# Designing a minibinder against a MoaD/ThiS family protein

The target was a MoaD/ThiS family protein from an Anaerolineales bacterium.

Target sequence: MTTISVTLYGRLRDYLPREQRGKTELPAGDAHTVAELLSALGIDESVMVAVNSEQEVAADHPLVAGDKVLVFAPAAGG

Starting binder sequence: MTIEDVLKEIRPLIEIIHAGRRADATIVVPKSFPIDVELMKRAMELLDDNGVAPSVKIGDDYLYIVAEEAGLRITIRKEN

Modelled complex:
């Protein structure tokens, strides 16, 4: 695997072209942490991130090729 | 109980909000049922596929799903 799999949910799907349905692949070298991944996608709002079934990971959470990243809009004053 | 059982309880709520009404529901699951990323993913996919753009909050014993503009509020929680 040379990429990181990213899925955006809810209103966050608007960060990608509609036809992608919230899904994209990033080269692993383009993002070494969750923070870098969000920056690469142009996401500067508060989000909740899960990596490989680990929920609510921190922005400094490391990323490697083959990782599956899910990004959600936070509820309750998020 | 399975994730699909939970999704079956969500589907009628989607119909309610598509009819222009508000839906606020609590879905109670057994203590042994995992409230985790897979449940959250499956619920979000169902809602996204039906034109609902929700926000979420997840804890050890609950999953809270809100789409205020659509009038939807779902609480999935473990039984006492």
């Amino acid at each position: 695997m040379t990429t990181i799999s990213v899925t955006l949910y809810g209103r966050l799907r608007d960060y990608l072209p509609r036809e992608q349905r919230g899904k994209t692949e990033l080269p692993a070298g383009d993002a070494h942490t969750v923070a870098e991944l969000l920056s690469a996608l142009g996401i500067d709002e508060s989000v909740m991130v899960a990596v490989n079934s680990e929920q609510e990971v921190a922005a400094d959470h490391p990323l490697v090729a083959g990782d599956k990243v899910l990004v959600f809009a936070p509820a309750a004053g998020g | 109980m399975t994730i699909e059982d939970v999704l079956k309880e969500i589907r009628p709520l989607i119909e309610i909000i598509h009819a222009g009404r508000r839906a606020d529901a609590t879905i109670v699951v057994p203590k042994s049922f995992p409230i985790d990323v897979e449940l959250m993913k499956r619920a979000m996919e169902l809602l996204d596929d039906n034109g609902v753009a929700p926000s979420v909050k997840i804890g050890d014993d609950y999953l809270y799903i809100v789409a205020e503009e659509a009038g939807l509020r779902i609480t999935i929680r473990k039984e006492n």

All structures and effects on binding described here were computed, and none has been tested by experiment.

## The binder's second strand and second helix

The first mutant combined His18Lys in the binder's first helix with Ser55Ala and Val56Leu in its second strand, and was computed to be favorable relative to the starting design. Position 18 made no steady contact with the target in either form. Ala55 gave up the serine's hydrogen bond to target Arg11 but still lay against target Ala73 and Ala75. Leu56, like valine, touched target Phe72 and formed backbone hydrogen bonds with those two alanines.

Elsewhere, binder Lys57 gained a hydrogen bond to the backbone of target Gly77 and binder Val66 met target Ala75, while packing against target Leu70 and Tyr9 by binder Lys41 and Glu45 faded. The longer leucine may have suited the nonpolar surface better, although its effect was not isolated. All three changes entered the parent sequence, the best design so far.

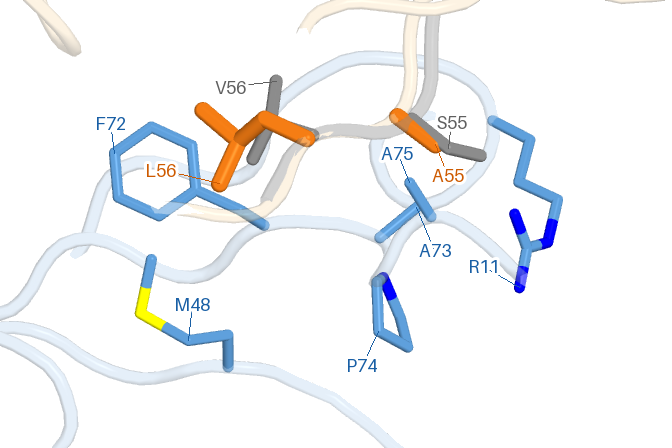
Val56Leu and Ser55Ala are shown with old side chains in gray, new ones in orange, and target residues, including Arg11, Phe72, Ala73 and Ala75, in blue. The close-ups each come from a single predicted structure, whose polar contacts are dashed; only those that persist from model to model count as bonds in the text.

Met44Leu, Asp48Gln and Asp49Thr, all in the second helix, gave a mutant far inferior to the parent sequence by the score. Leu44 retained the contacts with target Tyr9 and Phe72, and position 49 had no steady partner before or after. Gln48 kept a hydrogen bond to the backbone of target Gly10, but exchanged the salt bridge and packing with target Arg13 for contact with Tyr9. Loss of that charge pair was a plausible cost, though the other changes may have contributed.

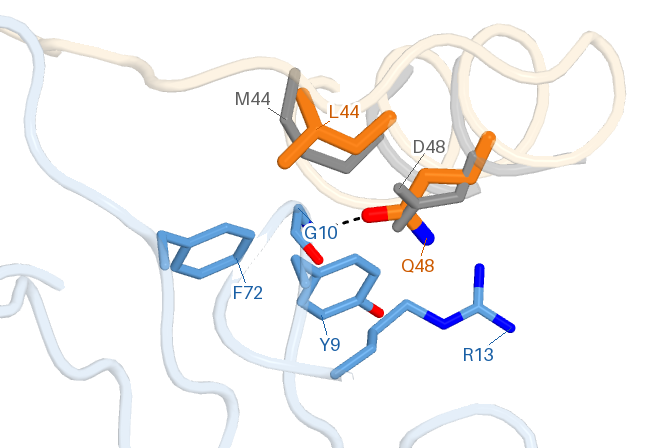
Asp48Gln and Met44Leu appear with target Tyr9, Gly10, Arg13 and Phe72.

The single change Leu56Arg was strongly disfavored by the calculation. Leucine had rested on target Phe72, whereas the arginine mutant could not be placed reliably on the target. Burying a charge is costly, and probably especially so beside an aromatic ring where the two backbones paired.

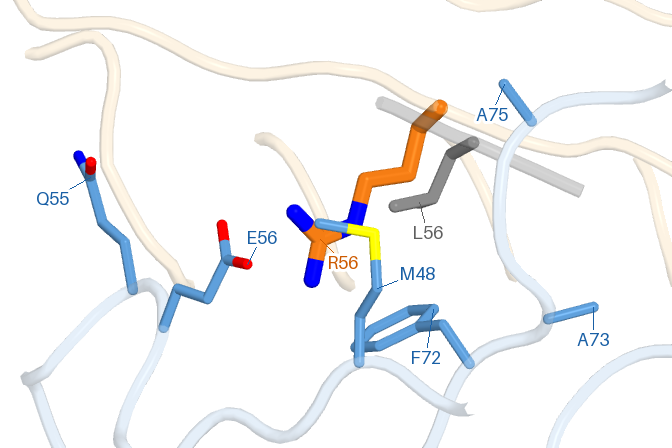
Leu56Arg is shown among target Met48, Gln55, Glu56, Phe72, Ala73 and Ala75.

Lys41Arg, in the second helix, was neutral by the score. Lysine had only grazed target Tyr9 and Leu70, and arginine settled against Leu70 while preserving the positive charge. The closer contact brought no evident predicted benefit, so lysine stayed.

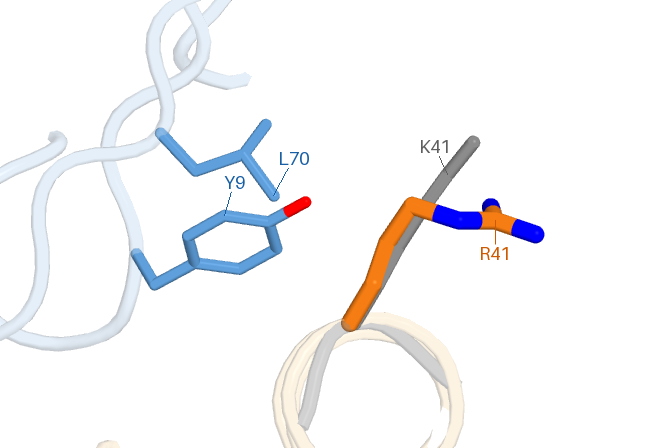
Lys41Arg is drawn beside target Tyr9 and Leu70.

A mutant carrying Met44Phe, Leu56Thr and Lys57Asn was computed to be highly unfavorable. Phe44 touched target Tyr9 and Phe72, as methionine had. Thr56 preserved the backbone pairing, but its small polar side chain no longer packed against target Phe72, and Asn57 lost the hydrogen bond to target Gly77. Target Gln55 lost its contact with binder Ile58 and gained a backbone hydrogen bond from binder Val37. The losses along the strand offered a likely explanation, suggesting that backbone pairing alone was insufficient.

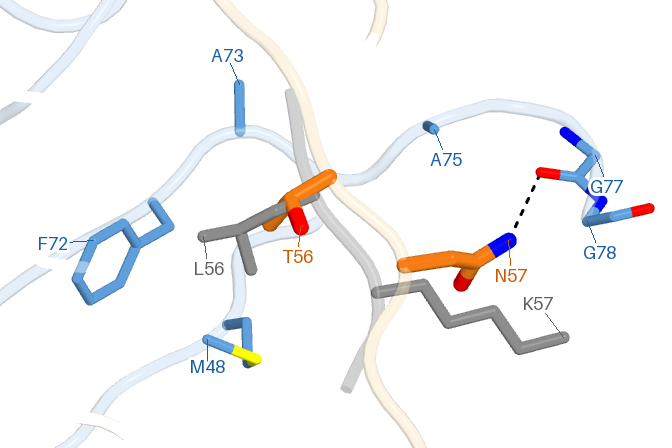
Leu56Thr and Lys57Asn appear with target Met48, Phe72, Ala73, Ala75 and Gly77.

Val37Gln and Asp48Trp in the second helix, together with Tyr64Trp in the third strand, were heavily disfavored. No dependable binding arrangement emerged. In the parent sequence, Val37 had nestled against target Ala50, Ser53 and Gln55, Asp48 had paired with target Arg13, and Tyr64 had touched target Ala75. Tryptophan could not supply the salt bridge, but any of the three larger side chains might have disturbed the fit.

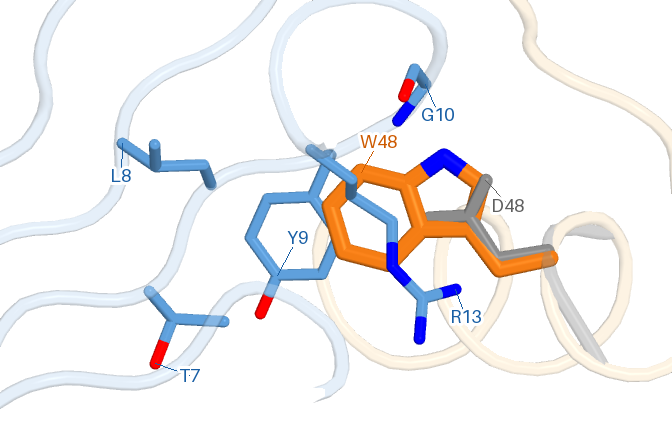
Asp48Trp is shown near target Tyr9, Gly10 and Arg13, with the mutant superimposed on the parent's pose.

## Around target Tyr9 and Phe72

Made on its own, Met44Phe was superior by the score and joined the parent sequence. Phenylalanine kept the same partners, target Tyr9 and Phe72, and its rigid ring may have fitted these aromatic residues better than flexible methionine did. Binder Leu56 now reached target Met48, and binder Lys41 packed against target Leu70. In exchange, binder Ala55, Lys57 and Ile58 lost their respective interactions with target Ala75, Gly77 and Gln55. The result implicated the two strand changes in the earlier triple mutant containing Phe44.

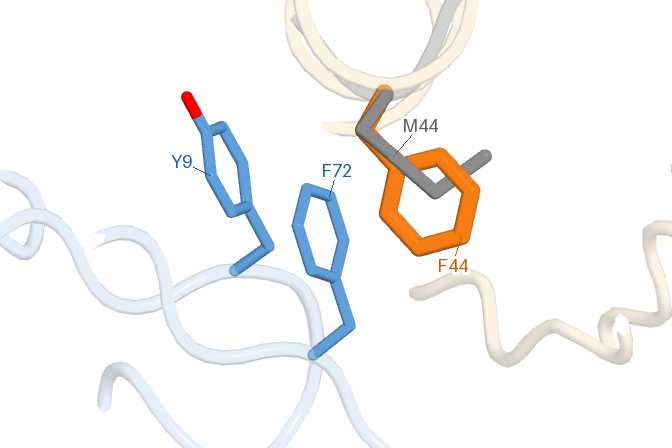
Met44Phe is drawn with target Tyr9 and Phe72.

The next mutant joined Pro54Asp, in the loop before the second strand, to Ala55Glu and Leu56Phe, and was far inferior by the score. Its position on the target was uncertain. Pro54 had made only glancing contact, Ala55 had touched target Ala73, and Leu56 had fitted against target Met48 and Phe72. Two adjacent new charges or the bulkier ring could have disrupted the strand's pairing.

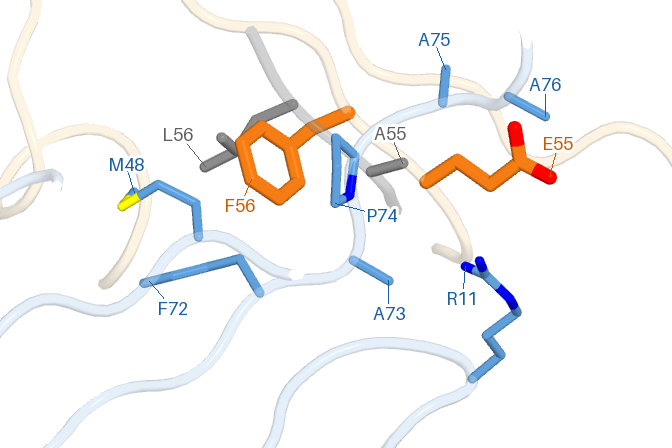
Leu56Phe and Ala55Glu are shown with target Arg11, Met48 and Phe72 through Ala76.

Asp36Ser, in the loop before the second helix, was combined with Phe44Tyr and Glu45Gln, and the calculation strongly disfavored the result. Again no reliable complex was predicted. Asp36 and Glu45 had merely brushed target Gln55 and Tyr9, respectively, whereas Phe44 had packed against both aromatic residues. Suspicion therefore fell on placing a hydroxyl group in that patch, although tyrosine was not tested alone.

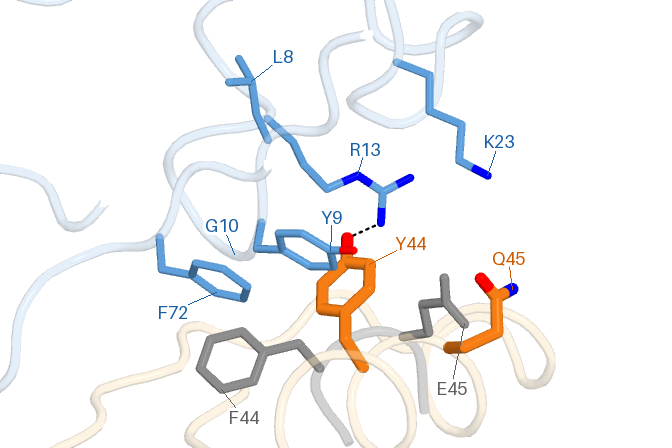
Phe44Tyr and Glu45Gln appear with target residues including Tyr9, Gly10, Arg13 and Phe72.

## The target's C-terminal tail and the rim of the interface

Glu45Asp, Pro54Ala and Lys57Arg were together computed to be favorable, and all were carried forward. The shorter Asp45 formed a hydrogen bond to target Tyr9, which glutamate had scarcely touched. Ala54, like proline, only skimmed target Gly10 and Ala73. Arg57 traded lysine's packing against target Gly78 for faint contact with Ala75 and Gly77. Binder Val37 also gained contact with target Glu54, and binder Ala55 recovered target Ala75. The new hydrogen bond and a small resettling of the binder may both have helped.

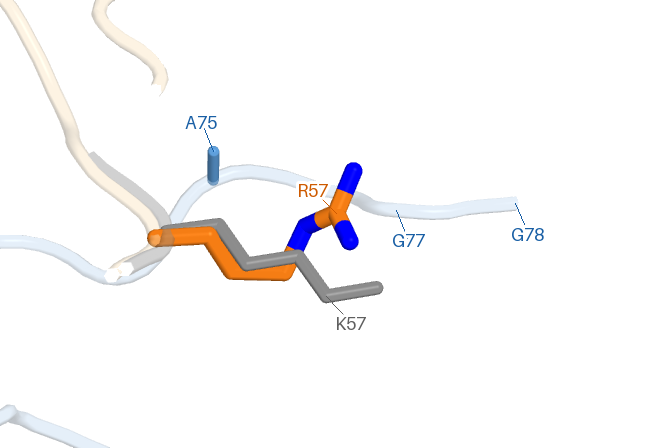
Lys57Arg is shown beside target Ala75, Gly77 and Gly78.

Against this new parent sequence, the mutant with Asp49Gln, Arg57Met and Tyr64Trp was markedly inferior by the score. It yielded no trustworthy placement. Of the replaced residues, only Tyr64 had made a firm contact, with target Ala75; Asp49 had grazed target Arg21, and Arg57 the target's tail. Tyr64Trp had now appeared in two strongly disfavored mutants, but both contained other changes, so its role remained unresolved.

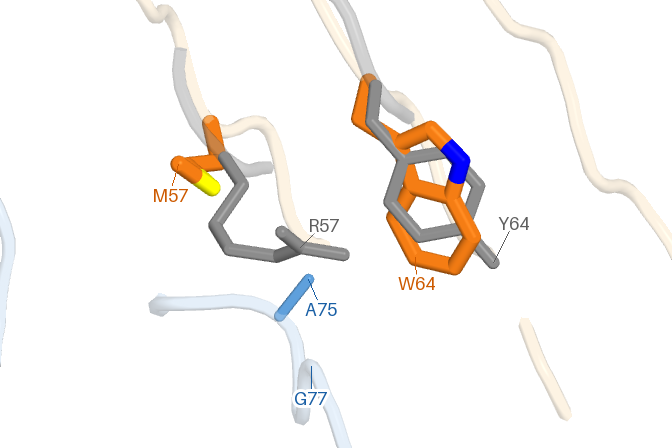
Arg57Met and Tyr64Trp appear near target Ala75 and Gly77, with the mutant overlaid on the parent's pose.

Lys41Glu, Ala55Ser and the third-strand change Val66Ala left the score essentially unchanged and were not retained. Glu41 still leaned on target Leu70 and added a salt bridge to target Lys68. Ser55 kept alanine's contacts, while the smaller Ala66 lost steady contact with target Ala75. Either a gain offset a loss, or these positions were simply tolerant.

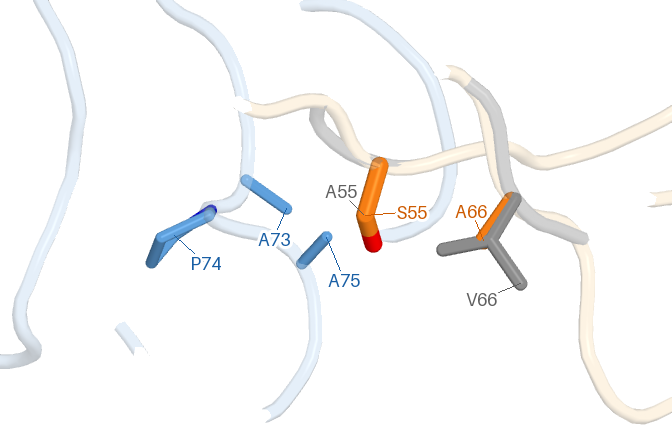
Ala55Ser and Val66Ala are drawn with target Ala73, Pro74 and Ala75.

The loop changes Ile35Leu and Asp36Asn, made with Lys41Ile, were computed to be neutral, and the parent sequence stood. Both loop positions remained at the fringe of target Gln55, and Ile41 maintained the contact with target Leu70. Binder Val37 lost its contact with target Glu54, and binder Asp45 its hydrogen bond to target Tyr9, which suggested that neither interaction was essential.

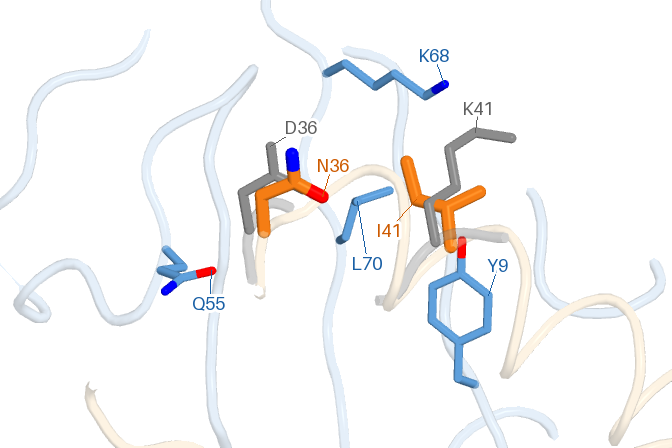
Lys41Ile and Asp36Asn appear with target Tyr9, Gln55, Lys68 and Leu70.

Arg57Tyr alone was highly unfavorable in the calculation. The mutant had no well-defined position on the target, even though arginine had made only slight contact with target Ala75 and Gly77. Those contacts did not explain so large an effect. The lost positive charge or the shape of the ring may have mattered.

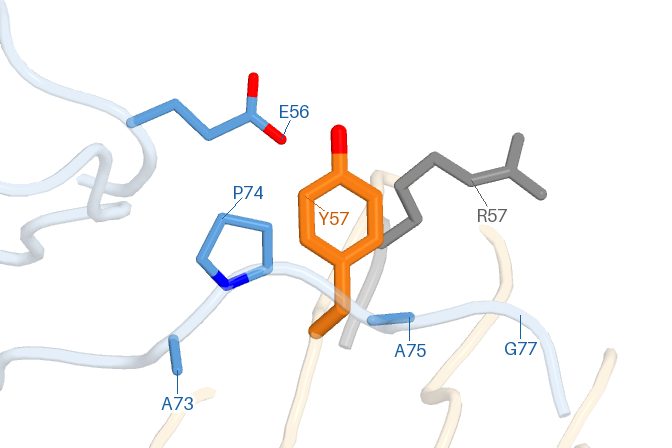
Arg57Tyr is shown with target Glu56, Ala73, Pro74, Ala75 and Gly77.

## Beside target Gly10, Arg11 and Arg13

With Asp48His, Ala55Glu and Val66Glu, the mutant was inferior by the score. His48 packed against target Arg13 and hydrogen-bonded to it, but lacked the salt bridge and the bond to the backbone of target Gly10. Glu55 gained a salt bridge to target Arg11 and contact with target Pro74, while Glu66 hardly reached target Ala75. The new charge pair apparently did not make up for the interactions surrendered.

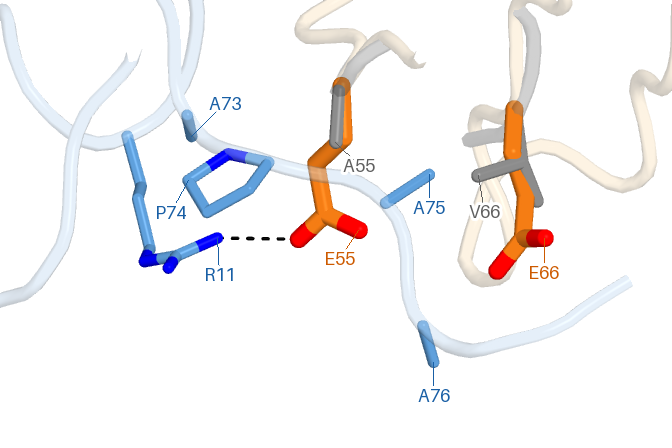
Ala55Glu and Val66Glu are drawn with target Arg11 and Ala73 through Ala76.

Ala53Gln, in the loop after the second helix, was neither favored nor disfavored. Glutamine kept the contact with target Gly10 and extended to target Arg11. The extra contact may have been worth no more than the cost of restraining a flexible polar side chain, and alanine was kept.

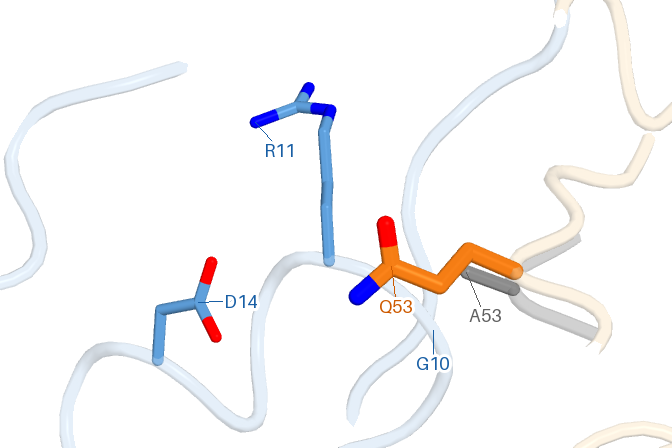
Ala53Gln appears beside target Gly10, Arg11 and Asp14.

## The nonpolar surface at target Met48 and Phe72

Ile35Arg, the second-helix change Met40Ile, and Leu56Val were jointly computed to be unfavorable. Position 35 stayed in marginal contact with target Gln55. Ile40 and Val56 both still touched target Phe72, but neither reached target Met48. Binder Val37 and Tyr64 also lost contact with target Glu54 and Ala75, respectively. Isoleucine and valine branch close to the backbone, and probably lacked the reach of the residues they replaced.

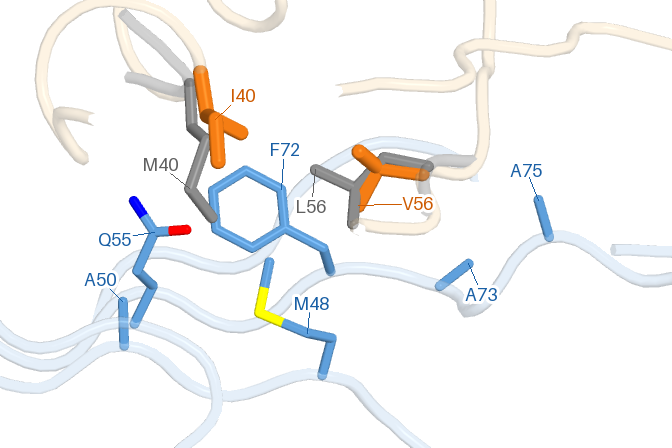
Leu56Val and Met40Ile are shown with target residues including Met48, Ala50 and Phe72.

The mutant bearing Val37Tyr, Met40Tyr and Leu56Met was strongly disfavored by the calculation. The binder sat differently on the target. Tyr37 left valine's site to pack against target Met48 and Phe72 and hydrogen-bond to the backbone of target Ala73 and Ala75, taking over the former partners of Leu56. Tyr40 lay against target Tyr9 and Phe72, and Met56 had no steady contact. The two large rings may have been too bulky for the original arrangement.

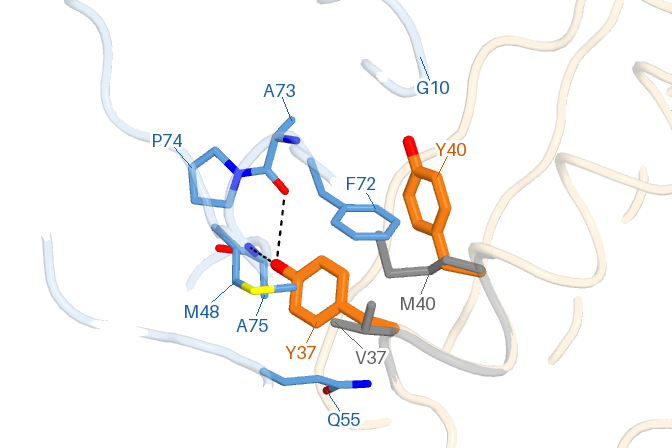
Val37Tyr and Met40Tyr appear with target Met48, Phe72, Ala73 and Ala75, with the parent binder superimposed on the new pose.

## The complete interface

The best design was the parent sequence established by Glu45Asp, Pro54Ala and Lys57Arg, which also carried His18Lys, Met44Phe, Ser55Ala and Val56Leu. It was far superior to the starting design by the score, and its interface was predicted with confidence.

Final binder sequence: MTIEDVLKEIRPLIEIIKAGRRADATIVVPKSFPIDVELMKRAFDLLDDNGVAAALRIGDDYLYIVAEEAGLRITIRKEN

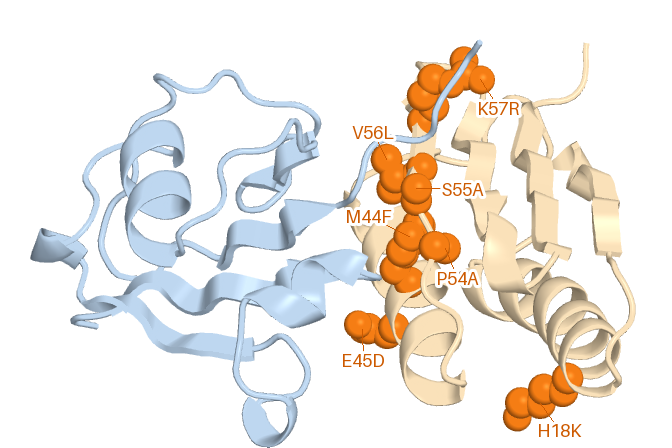
The final complex is shown with the target in pale blue, the binder in pale orange, and side chains that differ from the start as orange spheres.

The predictions favored a binder that covered target Tyr9, Met48 and Phe72 with nonpolar side chains of suitable reach: Met40, Phe44 and Leu56. Of the adopted changes, only Met44Phe was computed to help on its own. The backbone of binder residue 56 paired with target Ala73 and Ala75, flanked by binder Ala55, Tyr64 and Val66, while binder Val37 and Ile58 supplied aliphatic packing around target Gln55. At binder position 48 the predictions favored aspartate, which engaged both target Arg13 and the Gly10 backbone, although its replacements were always accompanied by other changes. Binder positions 41 and 53 were more tolerant, and extra contacts there brought no predicted gain.

The clearest changes to avoid were arginine at binder position 56 and tyrosine at 57, where every favored design had lysine or arginine. With less certainty, the combined mutants argued against removing the charge at 48, adding a hydroxyl at 44, shortening the side chains at 40 and 56, or placing larger rings at 37, 40, 56 and 64.